Biochemist: A proline set between two glycines stands out in one loop of our target, a bacterial cobalamin-binding protein.

The target sequence is: MNTRKIRCVLGMLASDKHSKGIRTLARIFRDHGLEVVYLGEHNTARQLASVAVSEDADFVGVSFSTGDYVRRVQELIDALRDVGGGEIAVVAGGLIHPEDVPTLEAMGVAGVFGPGSDKPQILEFIDRTFAPAPASEPNA

The starting design, a helical minibinder of 67 residues, is: SYLDIFREIFARLRRARSEEELEETAALFRRVLAEAARTEPETDVDWWEHQFELSLEYMRYLLRKRQ

Here is the predicted structure of the unmutated complex.
């Protein structure tokens, strides 16, 4: 049985107005059993993407405190493709307005968690989306 | 319980119709959060603080957009 942990990179691409929030998320994810590579604030899309590839992350979680997140998410998706990480998922959170969720999903964002997001719901989404398939024995 | 109090504060935040009401709700939240941090260690005050700050910023956006 292989019980590989889900691995993620967490960081912010924009203003660091509430870095305590993304630090709290890192703790929550670690307590839930994820491996978390925490990059904090002031990252470029290329920096997050490069670390995600080198760490073999299942997803990059990005938190926003400013309103230009649609453009920033597109830059991250493009950076991931550029560095060979096009299969690595993006999960976006923070100050995401509900009316922008369909746009982010259409861009390929795997999950969007805006203001007032429910902690159990986020964790259930993470498990459902990134948990390895049940350790199935190879079938004959 | 602090959970019920937080939920009511978030409901009050969503009903706010002015920046003054937002700031009054924020002041209330901060007082209750400080009490929870001191008296109920199992309450995830960091998570509640983060979610409140996000919700407050979104409500500020909604109020400004209506102008």
């Amino acid at each position: 049985m292989n019980t590989r942990k889900i691995r993620c990179v967490l960081g912010m691409l924009a203003s660091d107005k509430h870095s305590k929030g993304i630090r709290t998320l890192a703790r929550i994810f670690r307590d839930h059993g994820l491996e978390v590579v925490y990059l904090g604030e002031h990252n470029t899309a290329r920096q997050l993407a490069s670390v995600a590839v080198s760490e073999d992350a299942d997803f990059v979680g990005v938190s926003f405190s400013t309103g230009d997140y649609v453009r920033r998410v597109q830059e991250l998706i493009d950076a991931l493709r550029d560095v060979g990480g096009g299969e690595i998922a993006v999960v976006a959170g923070g100050l995401i307005h509900p009316e922008d969720v369909p746009t982010l999903e259409a861009m390929g964002v795997a999950g969007v968690f805006g203001p007032g997001s429910d902690k159990p719901q986020i964790l259930e989404f993470i498990d459902r989306t990134f948990a390895p398939a049940p350790a199935s024995e190879p079938n004959a | 319980s602090y959970l019920d109090i937080f939920r009511e504060i978030f409901a009050r935040l969503r009903r706010a119709r002015s920046e003054e009401e937002l700031e009054e709700t924020a002041a209330l939240f901060r007082r209750v959060l400080a009490e929870a941090a001191r008296t109920e260690p199992e309450t995830d005050v960091d998570w509640w603080e983060h979610q409140f700050e996000l919700s407050l910023e979104y409500m500020r956006y909604l109020l400004r957009k209506r102008q």

Structural biologist: Every structure and every shift in binding here is computed, not measured. Each trial is compared with the parent, the best design so far.

Biochemist: The first trial changes E to D at position 53 and L to T at position 54, in the binder's third helix. The starting design has no reliable placement on the target, so their original contacts are unknown. Any binding benefit?

Structural biologist: None, the pair is a predicted liability. The variant has no reliable placement either, so contacts can't explain the decline.

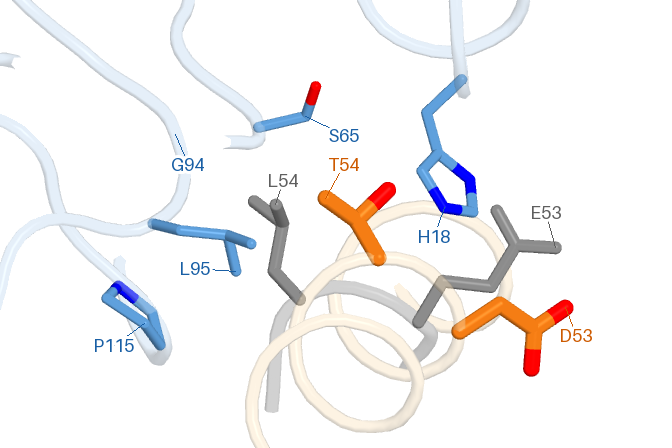
E to D at position 53 and L to T at position 54, with old side chains gray, new ones orange, and target residues, including G94, L95 and P115, blue. Only one of the repeated predictions is pictured each time, with dashes for its possible hydrogen bonds; a bond that most other predictions lack is treated as absent in the text.

Biochemist: If we change S to F at position 55, on the same helix, does the binder hold onto the target any differently?

Structural biologist: Not really, the predicted hold is about the same. The aromatic ring leaves the binding geometry unresolved, and the parent keeps serine.

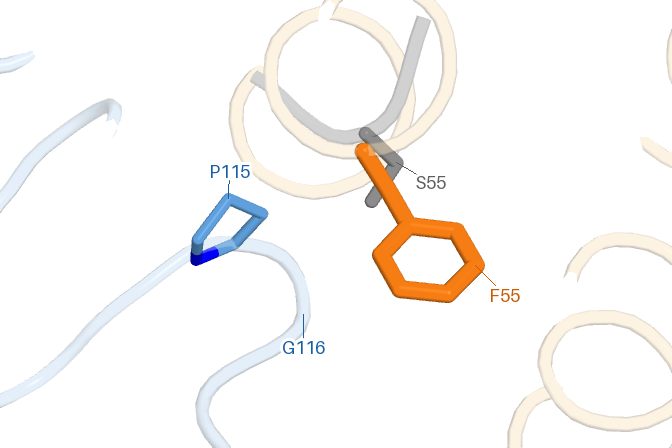
S to F at position 55, with target P115 and G116.

Biochemist: How is the thermodynamic favourability of binding affected by E to L at position 53?

Structural biologist: It is essentially unaffected in the prediction. Leucine finds no consistent partner on the target, which may be why trading a charge for a hydrocarbon matters so little.

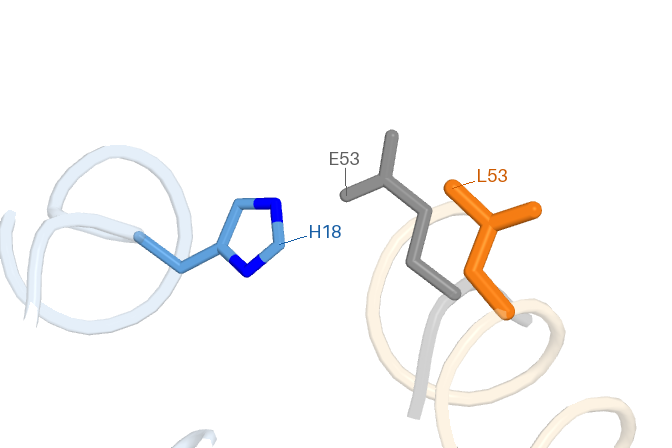
E to L at position 53, with target H18.

Biochemist: Any benefit from E to Q at position 49 with Y to V at position 58, both in the third helix?

Structural biologist: No, predicted binding is weaker. A charge and an aromatic ring go together, and without a trustworthy complex I can't say which is missed.

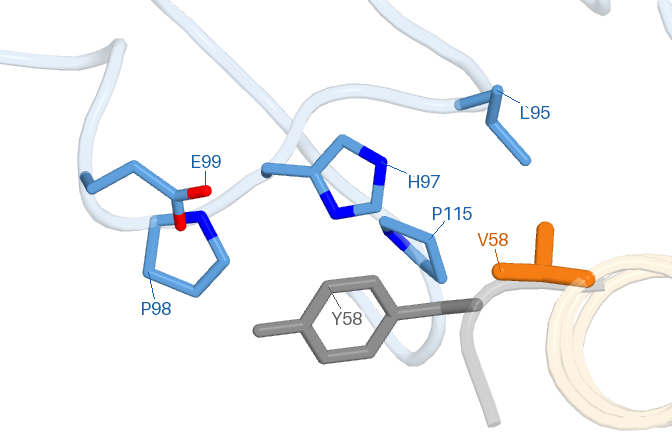
Y to V at position 58, with target H97, P98 and E99.

Biochemist: Does the hold change with Y to A at position 61 and K to E at position 65, near that helix's end?

Structural biologist: Yes, the binder is predicted to lose hold. It sheds a ring and reverses a charge, but its placement is too uncertain to supply a reason.

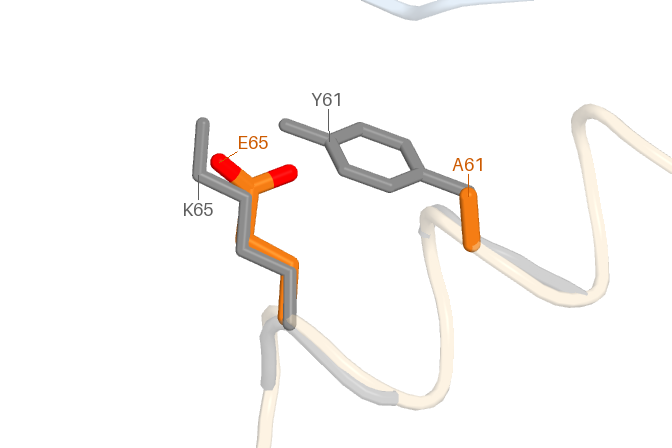
Y to A at position 61 and K to E at position 65, with the old binder laid onto the new pose and no target residue near enough to draw.

Biochemist: What happens to favourability with D to N at position 46 and E to D at position 57, also in the third helix?

Structural biologist: The computed favourability goes down. Both substitutions are chemically modest, and there are no dependable contacts to account for their cost.

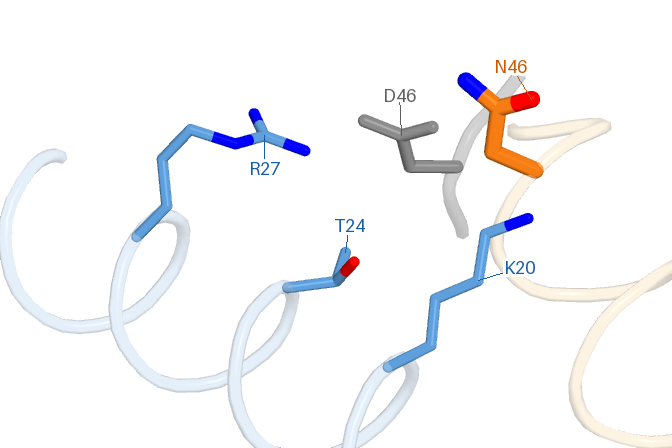
D to N at position 46, with target K20, T24 and R27.

Biochemist: Is anything gained from Q to L at position 51 with K to N at position 65, along the same helix?

Structural biologist: Nothing, they are a modelled liability. The geometry stays undetermined, and so does the cause. The starting design remains the parent.

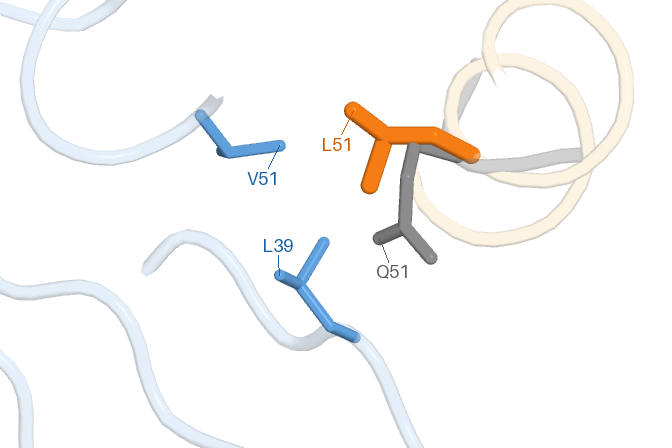
Q to L at position 51, with target L39 and V51 and the old binder laid onto the new pose.

Biochemist: If we swap in A to R at position 26, in the second helix, and S to L at position 55, does it hold differently?

Structural biologist: Yes, it is predicted to hold on far better, and this becomes the parent. The complex is now well defined, with binder L55 resting against target P115, while binder R26 has no lasting target contact. Leucine plausibly fits the nonpolar proline ring in a way that bulkier phenylalanine doesn't, though this trial alone can't divide the credit.

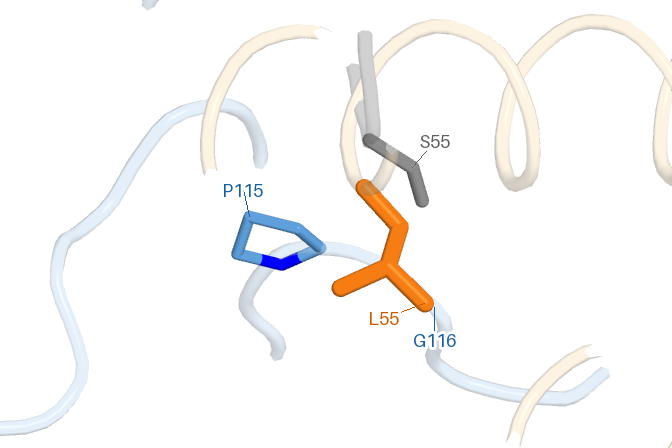
S to L at position 55, with target P115 and G116.

Biochemist: In this parent, binder L54 lies against target G94, L95 and P115, and binder L55 shares that proline. How does favourability respond to L to Y at position 54 and L to S at position 55?

Structural biologist: It drops steeply in the prediction, and the binder no longer has a clear placement. The paired leucines probably form a fitted nonpolar patch that a large ring and a small hydroxyl can't reproduce.

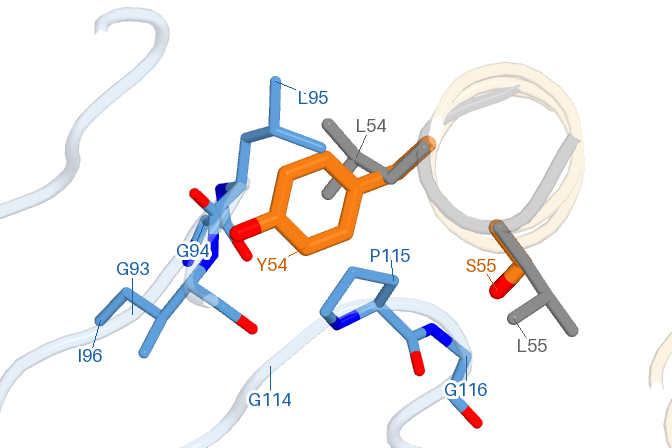
L to Y at position 54 and L to S at position 55, overlaid on the parent's pose, with target G94, L95 and P115.

Biochemist: In the binder's first helix, R7 forms a salt bridge with target D118, and R14 hydrogen-bonds to the backbone of target P115. Any benefit from R to V at position 7 and R to K at position 14?

Structural biologist: None, they are a large predicted liability, leaving no dependable complex. Valine can't pair with a carboxylate, and lysine has less reach and fewer hydrogen-bonding options than arginine. Either loss could be responsible.

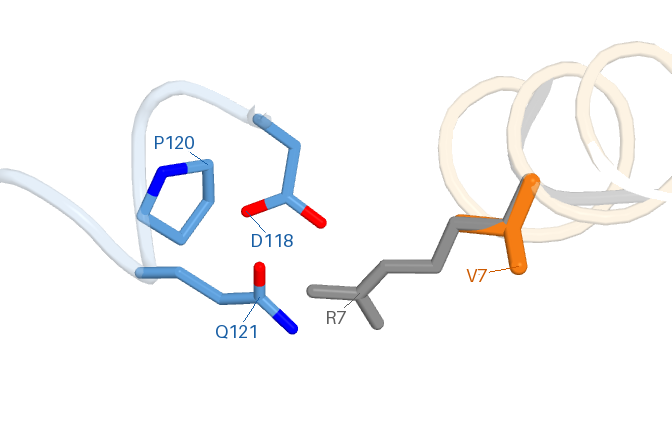
R to V at position 7, overlaid on the parent's pose, with target D118, P120 and Q121.

Biochemist: Binder D46 touches target K20, while binder Q51 nestles against target G116 and S117 and hydrogen-bonds to their backbone. Does the hold change with D to P at position 46 and Q to L at position 51?

Structural biologist: Yes, the modelled hold is far weaker, and the placement becomes uncertain. Leucine's side chain can't make those hydrogen bonds, and proline may disturb the third helix, but their effects aren't separated.

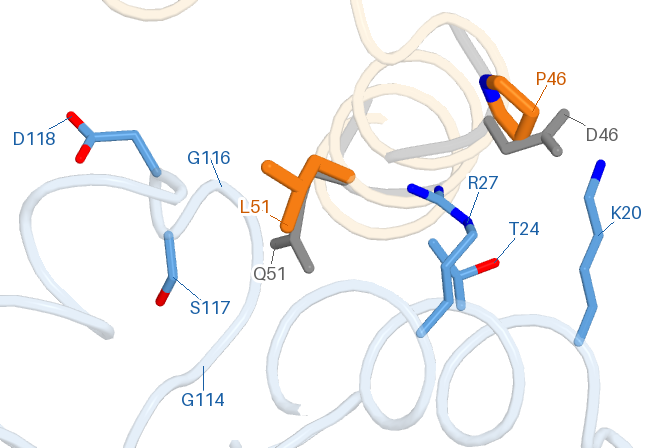
D to P at position 46 and Q to L at position 51, overlaid on the parent's pose, with target K20, G116 and S117.

Biochemist: Binder E57 leans on target L95, and binder L62 has no regular target contact. How is favourability affected by E to I at position 57 and L to E at position 62?

Structural biologist: Predicted favourability goes up, and both substitutions pass into the parent. Binder I57 still meets target L95, probably as a better nonpolar partner than glutamate. Binder E62 sits near the like charge of target E99, which doesn't explain a gain. That suggests the isoleucine, but neither substitution is tested alone.

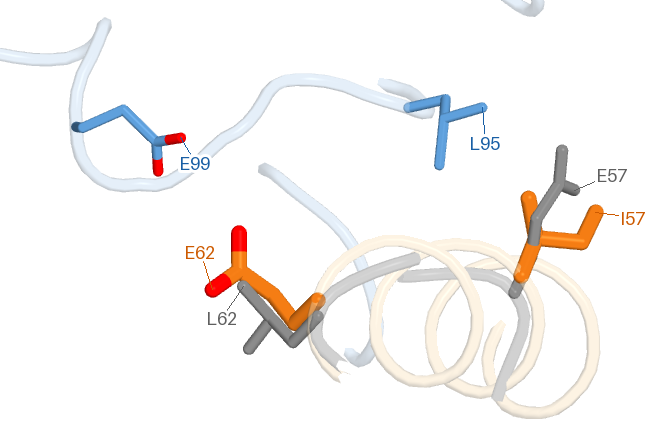
E to I at position 57 and L to E at position 62, with target L95 and E99.

Biochemist: Binder L55 still rests on target P115. Any binding benefit from L to S at position 55 by itself?

Structural biologist: None, it is a severe liability in the prediction. Serine hydrogen-bonds to the backbone of target G116, but the leucine's packing is gone. Binder R14 and Y58 also lose their contacts with target P115, and binder D46 loses a salt bridge to target K20. This isolates the leucine's value and suggests that it seats its neighbours too.

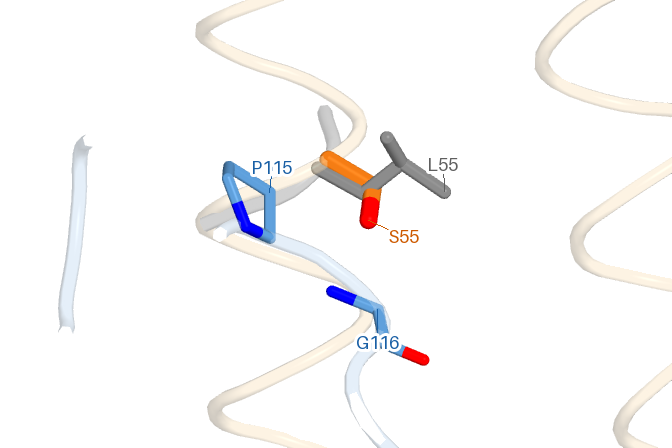
L to S at position 55, with target P115 and G116.

Biochemist: Binder F10, in the first helix, lies against target G116. With F to R at position 10, does the binder hold on any differently?

Structural biologist: Yes, it is expected to hold on far better, and this is the new parent. Arginine keeps the contact with target G116, hydrogen-bonds to its backbone and forms a salt bridge with target D118. Its long stem apparently preserves the packing while its charged tip satisfies the loop's polar groups. Elsewhere, binder T43 meets target R27, binder D44 loses its salt bridge to that arginine, and binder D46 leaves target K20.

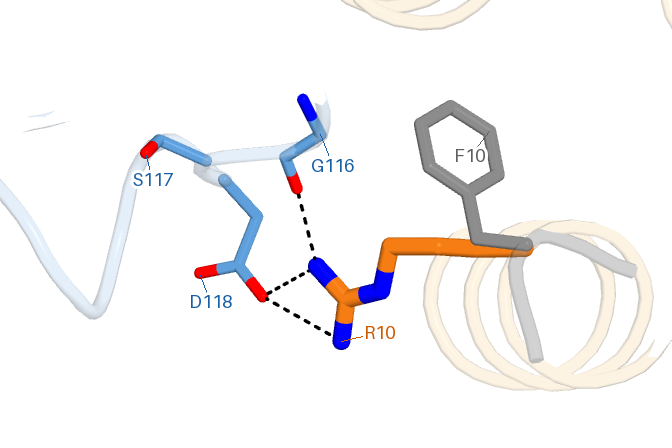
F to R at position 10, with target G116, S117 and D118.

Biochemist: So binder T43 touches target R27, and binder L54 now covers target G94 and P115. What do T to I at position 43 and L to K at position 54 do to favourability?

Structural biologist: The computed favourability falls sharply, and no clear binding arrangement remains. Putting a charge against a largely nonpolar patch is a likely cost, although the isoleucine may contribute.

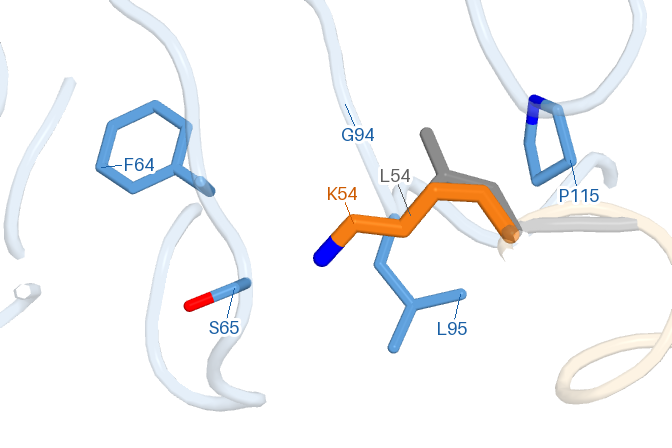
L to K at position 54, overlaid on the parent's pose, with target G94, L95 and P115.

Biochemist: The parent's D46 forms a salt bridge with target R27. Any benefit from D to V at position 46?

Structural biologist: No predicted benefit, and no harm. Valine lies against target K20 and T24, and binder L54 picks up target L95. The added packing may offset the lost salt bridge. The parent keeps aspartate.

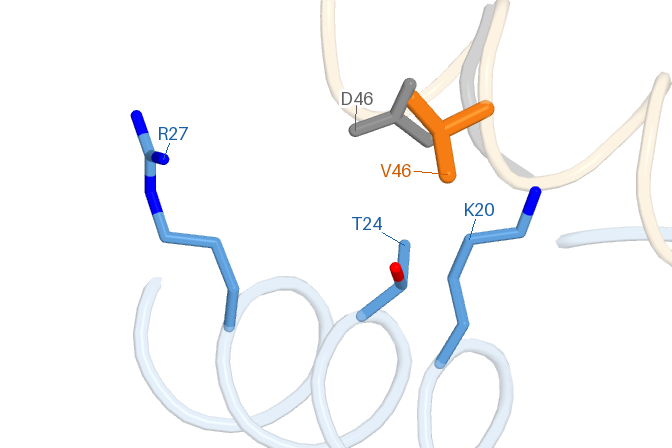
D to V at position 46, with target K20, T24 and R27.

Biochemist: Binder R10 engages target G116 and D118, and binder R14 bonds to the backbone of target P115. Is the hold different with R to F at position 10 and R to Q at position 14?

Structural biologist: Yes, it is predicted to be far weaker. Phenylalanine keeps only the packing against target G116, and glutamine has no stable partner there. Binder D44 regains target R27, but binder L3, T43 and W47 lose contacts with target P120, R27 and S117, respectively. Undoing the gain at position 10 could explain much of this, so glutamine's share is unclear.

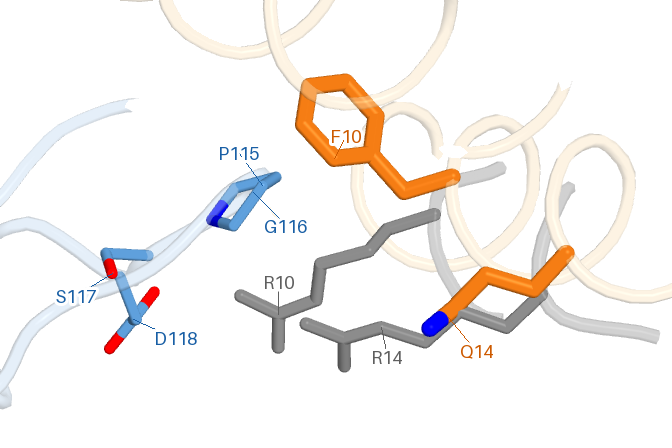
R to F at position 10 and R to Q at position 14, with target P115, G116 and D118.

Biochemist: Binder L54 sits on target G94 and P115, and binder I57 on target L95. How is favourability affected by L to E at position 54 and I to T at position 57?

Structural biologist: It goes down in the model. Glutamate keeps target G94 but loses P115, while threonine still reaches target L95. Binder Y58 trades its hydrogen bond to target E99 for contact with that proline. Both new side chains are more polar, which probably suits this patch less well.

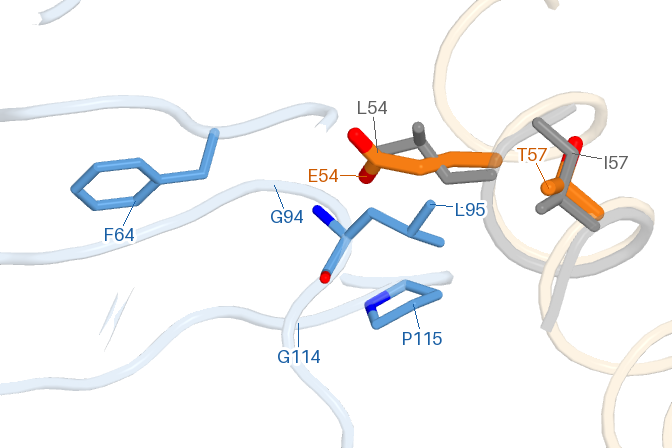
L to E at position 54 and I to T at position 57, with target G94, L95 and P115.

Biochemist: Binder R10 spans target G116 and D118, while binder Y58 lies against target H97 and P98 and hydrogen-bonds to E99. Any benefit from R to K at position 10 and Y to R at position 58?

Structural biologist: None, the pair is a large predicted liability. Lysine keeps the packing and hydrogen bond at target G116 but lacks the salt bridge to D118. Binder R58 touches target P98 and P115, giving up H97 and E99, and binder R14 loses its backbone bond. Positive charge alone seems not to replace arginine at position 10, though losing the tyrosine may matter as much.

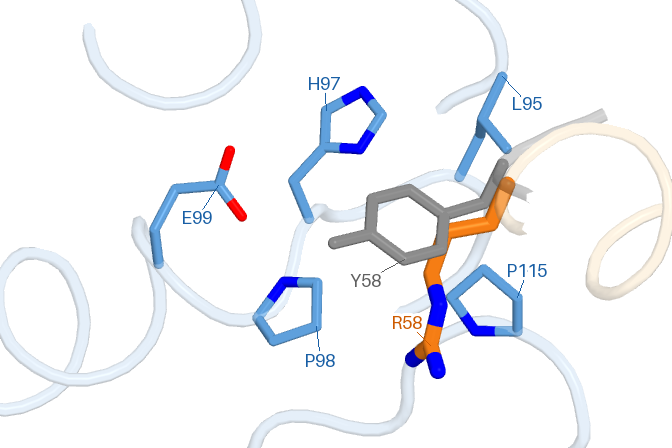
Y to R at position 58, with target H97, P98, E99 and P115.

Biochemist: Which design comes out best overall?

Structural biologist: The parent that emerges from F to R at position 10, which is predicted to bind far better than the start. It also carries A to R at position 26, S to L at position 55, E to I at position 57 and L to E at position 62.

Its sequence is: SYLDIFREIRARLRRARSEEELEETRALFRRVLAEAARTEPETDVDWWEHQFELLLIYMRYELRKRQ

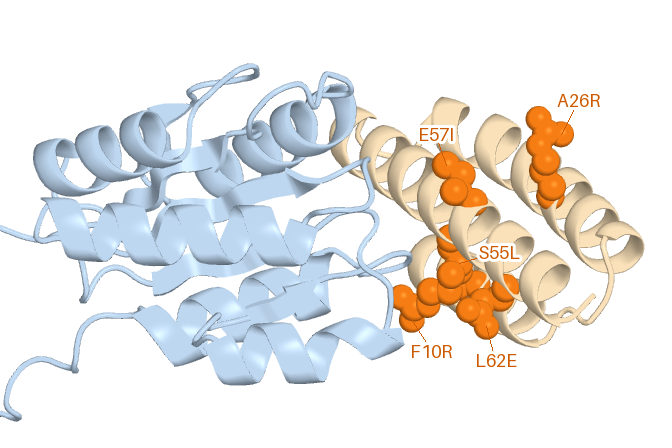
The whole final complex, with the target pale blue, the binder pale orange, and side chains that differ from the start as orange spheres.

Biochemist: So what does this target want from a binder?

Structural biologist: The predictions favour nonpolar packing around target P115, combined with polar recognition of the loop from G116 to D118. The clearest evidence is for binder leucine at position 55 and arginine at position 10, each isolated by a single substitution. Paired substitutions also support aliphatic side chains at binder positions 54 and 57, arginines at 7 and 14, a hydrogen-bonding glutamine at 51 and tyrosine at 58.

Binder W47 lies among target T24, L25, I28 and I122, suggesting a place for a large aromatic, although no trial varies it. Binder D44, E49 and K65 add salt bridges to target K119, K20 and E99, respectively, while position 46 accepts either aspartate or valine.

The predictions favour neither serine nor phenylalanine at binder position 55, and count against phenylalanine at 10. Less certainly, they argue against polar, charged or bulky replacements at 54, and against exchanging the first helix's contacting arginines even for lysine.